User: The target is a GIY-YIG domain-containing protein from the Terrabacteria group, possibly a single domain of it.

Target sequence: MIDTLHYVYIVRCKDDTLYTGYTTNVERRVAMHNAGKGARYTRARLPVVLMMSWQFASKGDALRTEYALKRYPRSQKLRLLASPDLLTQAMSVTDCTLE

Starting antibody Fv: VH: QVQLQESGPGLVKPSQTLSLTCSFSGFSLSSDGFVAGWIRQPSGKGLEWLAHIYASDNTNYNPSLKSRLTISKDTSKNQVSLKITSVTAADTAVYFCAHIDLMSFYFDYWGQGTLVTVSS VL: DIQMTQSTSSLSASVGDRVTITCRASQSINKRLNWYQQKPGKAVKLLIYYASKLQSGVPSRFSGSGSGTDYTLTISSLQQEDFATYFCQQNLSDAWTFGQGTKLEIK

Here is the predicted structure of the unmutated complex.
Amino acid sequence: MIDTLHYVYIVRCKDDTLYTGYTTNVERRVAMHNAGKGARYTRARLPVVLMMSWQFASKGDALRTEYALKRYPRSQKLRLLASPDLLTQAMSVTDCTLE
Amino acid sequence: QVQLQESGPGLVKPSQTLSLTCSFSGFSLSSDGFVAGWIRQPSGKGLEWLAHIYASDNTNYNPSLKSRLTISKDTSKNQVSLKITSVTAADTAVYFCAHIDLMSFYFDYWGQGTLVTVSS
Amino acid sequence: DIQMTQSTSSLSASVGDRVTITCRASQSINKRLNWYQQKPGKAVKLLIYYASKLQSGVPSRFSGSGSGTDYTLTISSLQQEDFATYFCQQNLSDAWTFGQGTKLEIK
């Protein structure tokens, strides 16, 4: 069985709010959001633009990170977008991609 | 405060499906960050993790048993369930459900366990 | 899978003794290791998480240490209520695994 990589991502919505999600495929998930087939929050605020994603080898670490990031206020999420290394110190991130 | 109680059939015949239910009190399965799972202990042996489920309905299964396991939750009944298909005598064990701390991934609250015997 | 080995299956000791239980992982687990206590008729209890952090409500005579592949649980002065079976568990991978257990018995 091929090991699946896991991602936590942040998108910017049309109303300038930030949304945090989990996926195994960031490109497909963002396309699903913009097709109106994603979360209720993003469907009301289309289009969305990918801002950052973080890669994890463990699904559990990704889901833990998603939970933690969802609790961050916008100002803290913006700090992460400006300094992506902040997350790697606290979580088992294997790679990250700034868009 | 948080209490878990397993419910199971006691006795199951070989080749049948074993169904287990864990009822939670003092904690809602609708809670953000909920994680719970199942562990078993065959007689005279160690503990074996089986599966766990997140509030999002994401799941993880023990790879050696994955083809036979299904974990699910019912938030309206505040229950987590496990099914094991095609049981054999090797599935005879005490079955525990447990709450899992999302941030550190440890089993912080366990049920008392329920014995399931697979016998003709 | 990451295999967890507790090389001692049974250990005899007296009240007041210092007891050390060991656990070895088949690969480095970066302190992603928990210790549990099991007594007959009682719910399993978490003692130590992240190799060395004491769970709330656990007596301070329990401590954990280790890094890489080698981990230990120590009871500094054994009490009557500490006779039980102790398991280590790794949570580095999504396929969580336990050691075989070490039964601590009265000498």

Where is the site?

Model: It centres on the target helix that carries Lys59, Gly60, Asp61, Leu63, Arg64, Tyr67, Ala68 and Arg71, with Ser58 in the loop just before. Every structure and effect here is computed, not measured. Antibody residues are marked heavy or light, and numbering runs sequentially along each chain.

User: Does heavy Leu102Pro raise, lower or preserve binding?

Model: It sharply lowers predicted binding. Heavy Leu102 in CDR-H3 rests against target Arg64 and Tyr67, and with proline the antibody has no reliable placement. Proline probably removes nonpolar contact and distorts the loop.

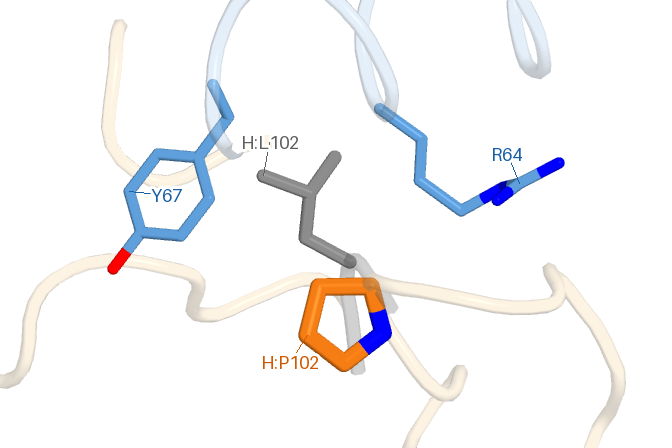
Heavy Leu102Pro beside target Arg64 and Tyr67, with the old side chain gray, the new one orange and target residues blue. Here and below, any dashes link polar atoms that lie close in one sampled model; the description keeps to bonds found in a majority of the models.

User: What is the impact of light Asp94His on binding strength?

Model: Predicted strength decreases greatly. Light Asp94 in CDR-L3 hydrogen-bonds to target Ser58 and the backbone of Lys59 and Gly60. A small carboxylate suits the exposed amides at the start of a helix, a role histidine probably cannot fill. The variant's pose is uncertain.

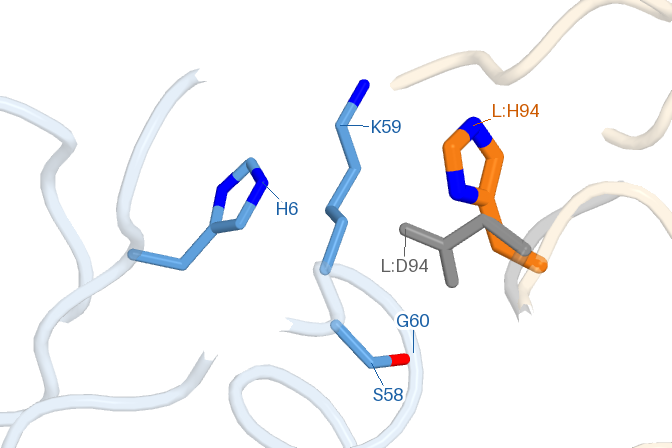
Light Asp94His, overlaid on the parent pose, with target His6, Ser58, Lys59 and Gly60.

User: Before I order heavy Met103Leu, does it hurt binding?

Model: Yes, predicted binding suffers badly. Heavy Met103 lies against target Arg64 and hydrogen-bonds to it through the backbone. The leucine variant yields no dependable complex, perhaps because a branched chain fits less well than flexible methionine.

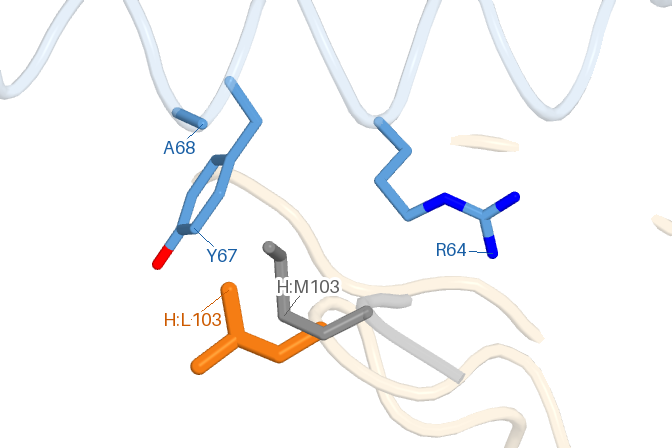
Heavy Met103Leu, overlaid on the parent pose, with target Arg64, Tyr67 and Ala68.

User: Which way does heavy Tyr54His move binding?

Model: Far down, in the prediction. Heavy Tyr54 in CDR-H2 presses on target Leu63. The smaller, more polar histidine probably covers that leucine poorly, and no clear pose emerges.

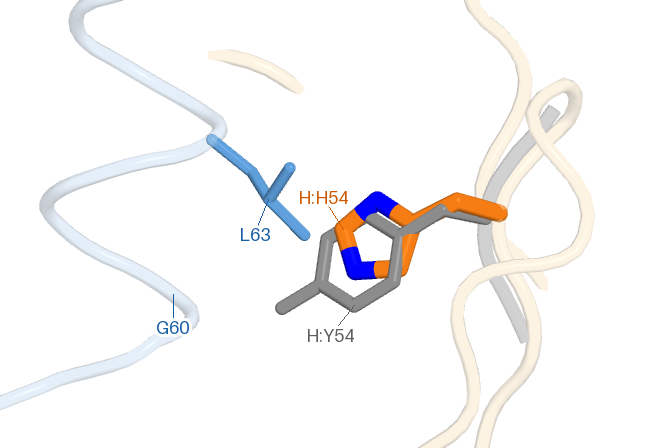
Heavy Tyr54His, overlaid on the parent pose, with target Gly60 and Leu63.

User: How does heavy Asn58Thr affect binding strength?

Model: Modelled strength decreases. Heavy Asn58 also contacts target Leu63. Threonine branches close to the backbone and may not reach as well, though the variant's placement is too uncertain to tell.

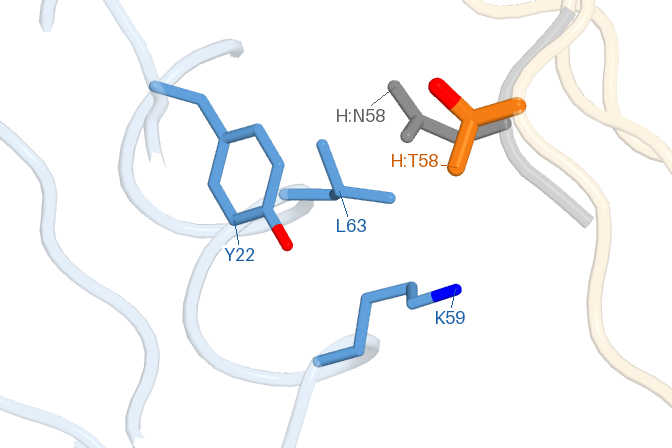
Heavy Asn58Thr, overlaid on the parent pose, with target Tyr22, Lys59 and Leu63.

User: Would heavy Asn60Tyr hurt?

Model: Yes, binding is expected to suffer greatly. Heavy Asn60 hydrogen-bonds to target Lys59, while the tyrosine variant finds no convincing fit. The ring may be too bulky here.

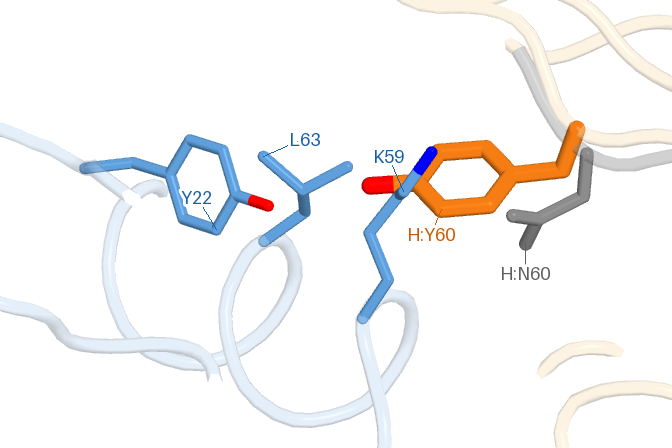
Heavy Asn60Tyr, overlaid on the parent pose, with target Tyr22, Lys59 and Leu63.

User: Does binding rise, fall or hold with heavy Thr59Gln?

Model: Predicted binding falls steeply, and the pose becomes unreliable. Heavy Thr59 bonds to target Lys59 through its backbone, which glutamine shares, so the contact does not explain the loss. Threonine may help keep that backbone in shape.

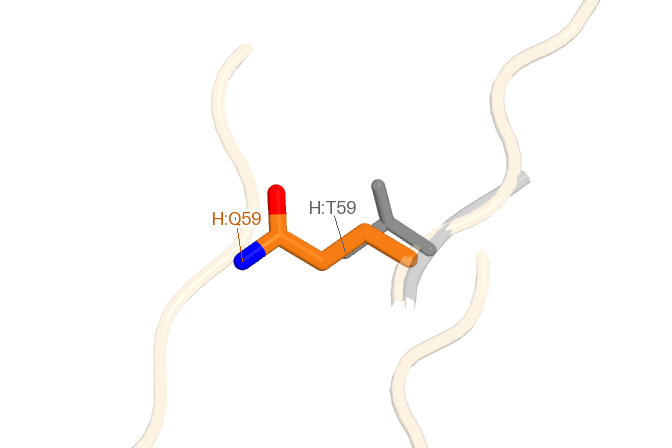
Heavy Thr59Gln, overlaid on the parent pose, with no target residue near enough to draw.

User: What does heavy Phe105Leu do to binding strength?

Model: Predicted strength increases greatly, and this variant becomes the parent sequence. Both side chains sit against target Gly60 and Arg64, and light Asp94 loses its hydrogen bond to target Ser58, so the contacts alone do not account for the gain. Leucine may fit against the helix more easily than a rigid ring.

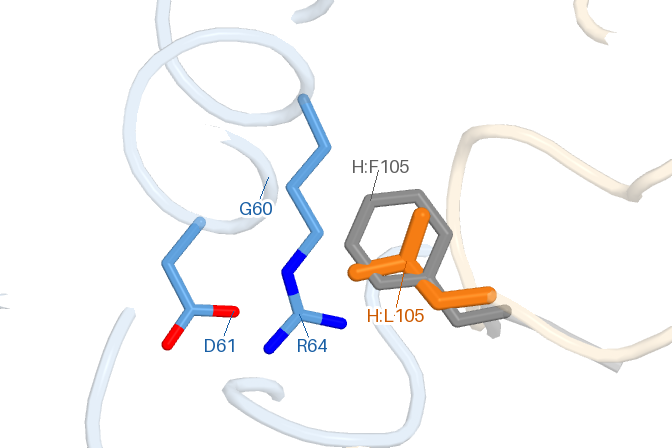
Heavy Phe105Leu with target Gly60, Asp61 and Arg64.

User: Before heavy Ser104Arg goes on the order sheet, is it harmful?

Model: No, it is predicted to be essentially neutral. The serine makes no lasting target contact, and arginine only grazes target Thr94. The swap is not kept.

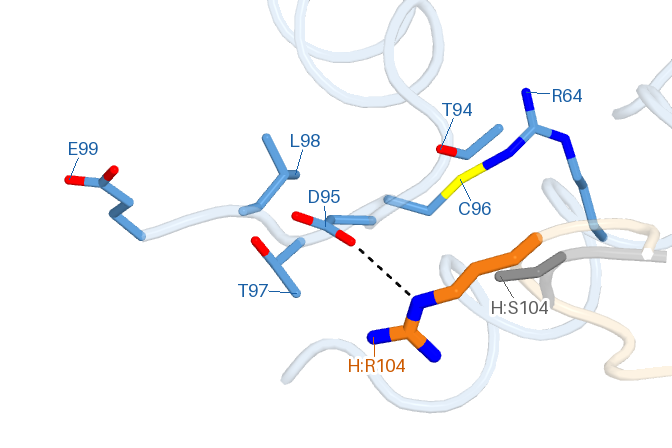
Heavy Ser104Arg with target Arg64 and the stretch from Thr94 to Glu99.

User: Does heavy Asn60Asp raise, lower or preserve binding?

Model: It lowers computed binding. In the current parent sequence, heavy Asn60 only brushes target Lys59, whereas aspartate forms a salt bridge with it. That apparent gain does not explain the result. The bridge may fail to repay the cost of stripping water from a new charge.

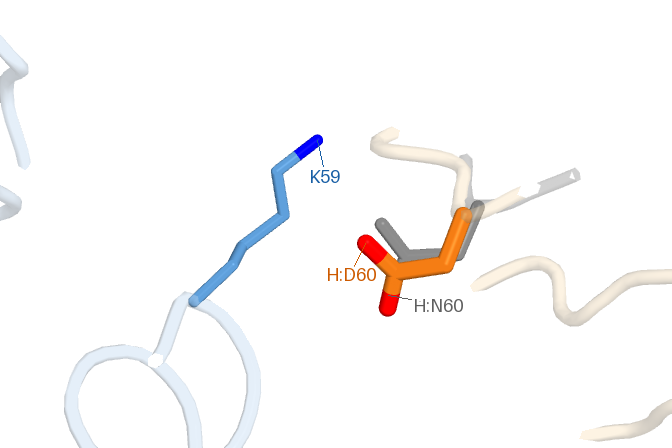
Heavy Asn60Asp with target Lys59.

User: What is the impact of heavy Leu102Ile?

Model: Predicted binding strength increases, and the swap joins heavy Phe105Leu in the parent sequence. Leucine contacts target Arg64 and Tyr67, while isoleucine keeps only Tyr67. Meanwhile heavy Met103 gains packing against target Arg64 relative to the previous parent, and heavy Asp32 loses its packing against target Tyr67. The different branching may let CDR-H3 settle better.

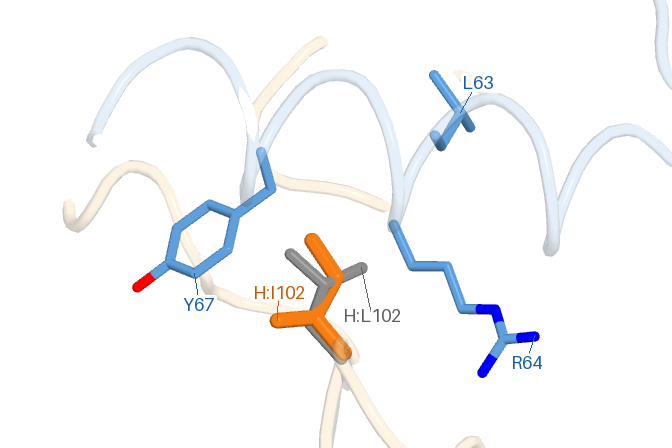
Heavy Leu102Ile with target Leu63, Arg64 and Tyr67.

User: Does light Arg32Asn hurt binding?

Model: Yes, modelled binding suffers. Light Arg32 in CDR-L1 forms a salt bridge with target Asp61, although it lies near the like charge of target Arg64. Asparagine makes no stable contact, which suggests the bridge is worth more than the repulsion costs.

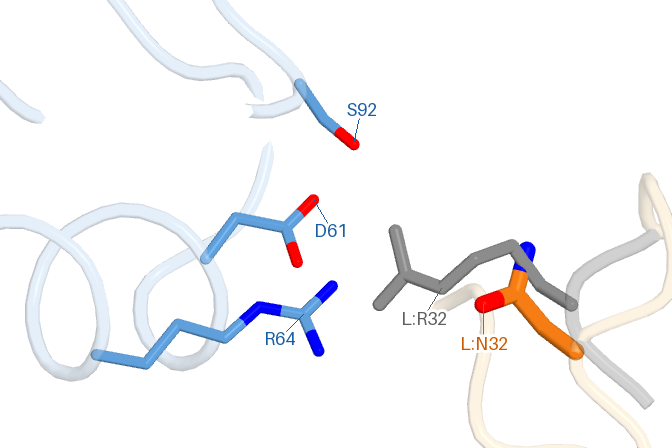
Light Arg32Asn with target Asp61, Arg64 and Ser92.

User: In a trial of heavy Ala55Gly, does binding rise, fall or hold?

Model: It is predicted to hold about level. Neither residue at this CDR-H2 position steadily touches the target. Heavy Asp32 regains its packing against target Tyr67 without clear benefit, and the parent sequence keeps alanine.

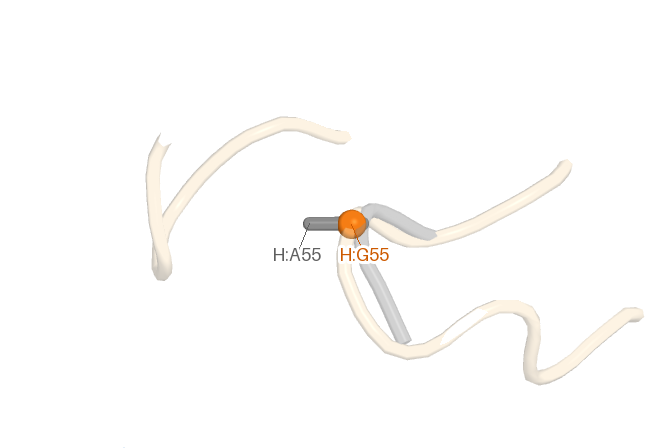
Heavy Ala55Gly, with no target residue near enough to draw.

User: How does heavy Asp32Arg affect binding strength?

Model: Predicted strength decreases sharply. Heavy Asp32 in CDR-H1 forms a salt bridge with target Arg71. Arginine loses this and leans on target Lys70, putting a positive charge beside an already positive patch, which is probably unfavorable.

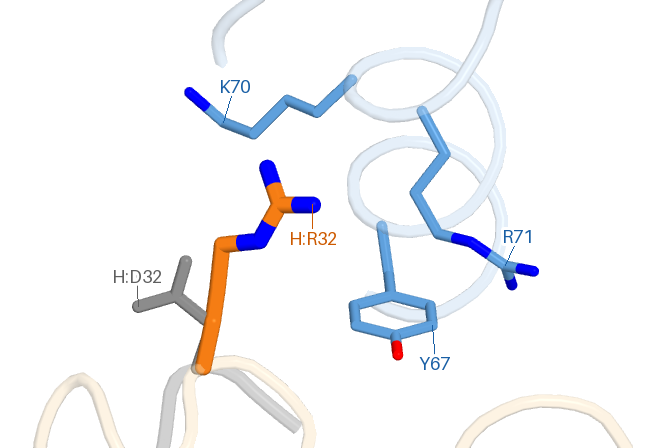
Heavy Asp32Arg with target Tyr67, Lys70 and Arg71.

User: If I order heavy Gly33Leu, does binding suffer?

Model: Yes, severely, according to the prediction. Heavy Gly33 just skims target Tyr67, and the leucine variant cannot be placed with confidence. There may be no room for a side chain.

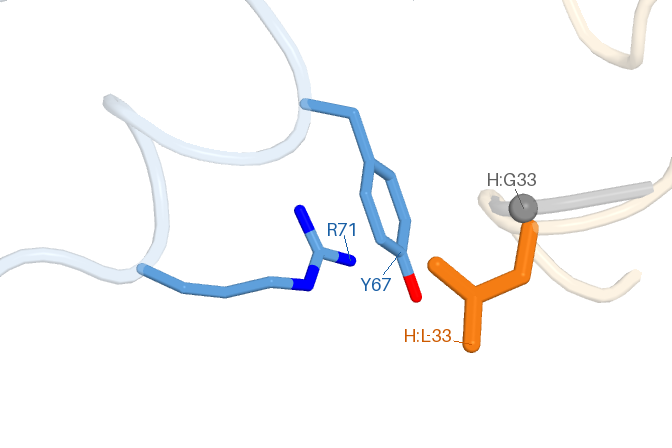
Heavy Gly33Leu, overlaid on the parent pose, with target Tyr67 and Arg71.

User: Does heavy Gly33Val raise, lower or preserve binding?

Model: It greatly lowers predicted binding, even though valine makes fuller contact with target Tyr67 than glycine does. Both trials here suggest that the loop needs glycine's small size or backbone freedom.

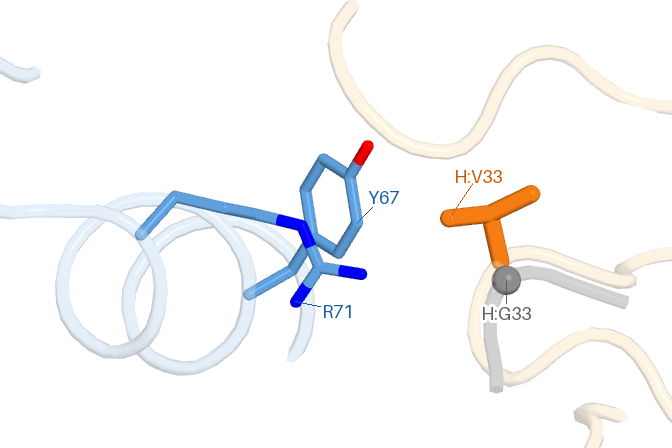
Heavy Gly33Val with target Tyr67 and Arg71.

User: Which variant ranks highest overall?

Model: The one carrying heavy Leu102Ile + Phe105Leu. Its predicted binding is far better than that of the starting Fv, and its interface is modelled with confidence.

Its sequence: VH: QVQLQESGPGLVKPSQTLSLTCSFSGFSLSSDGFVAGWIRQPSGKGLEWLAHIYASDNTNYNPSLKSRLTISKDTSKNQVSLKITSVTAADTAVYFCAHIDIMSLYFDYWGQGTLVTVSS VL: DIQMTQSTSSLSASVGDRVTITCRASQSINKRLNWYQQKPGKAVKLLIYYASKLQSGVPSRFSGSGSGTDYTLTISSLQQEDFATYFCQQNLSDAWTFGQGTKLEIK

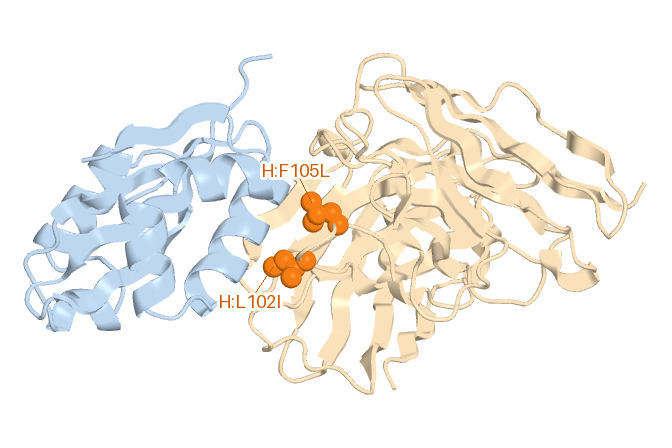
The whole final complex, with the target pale blue, the binder pale orange and heavy Leu102Ile + Phe105Leu as orange spheres.

User: What does this target want from a binder?

Model: The predictions favor a closely fitted, nonpolar CDR-H3: heavy Ile102 against target Tyr67, heavy Leu105 against target Gly60 and Arg64, and flexible heavy Met103 across target Arg64, Tyr67 and Ala68. In CDR-H2, they favor aromatic heavy Tyr54 and small, polar heavy Asn58 over target Leu63, with heavy Thr59 offering its backbone to target Lys59 and a neutral heavy Asn60 alongside.

Around that core they favor matched polar partners: acidic heavy Asp32 for target Arg71, basic light Arg32 for target Asp61, and light Asp94 for the backbone of target Lys59 and Gly60. Heavy positions 55 and 104 tolerate the swaps tried.

On the heavy chain, the predictions disfavor proline at 102, leucine at 103, phenylalanine at 105, a positive charge at 32, added bulk at 33, and the replacements tried at 54 and 58 to 60. On the light chain, they disfavor giving up the charged partners at 32 and 94. A new contact, even a salt bridge, does not by itself mean better predicted binding.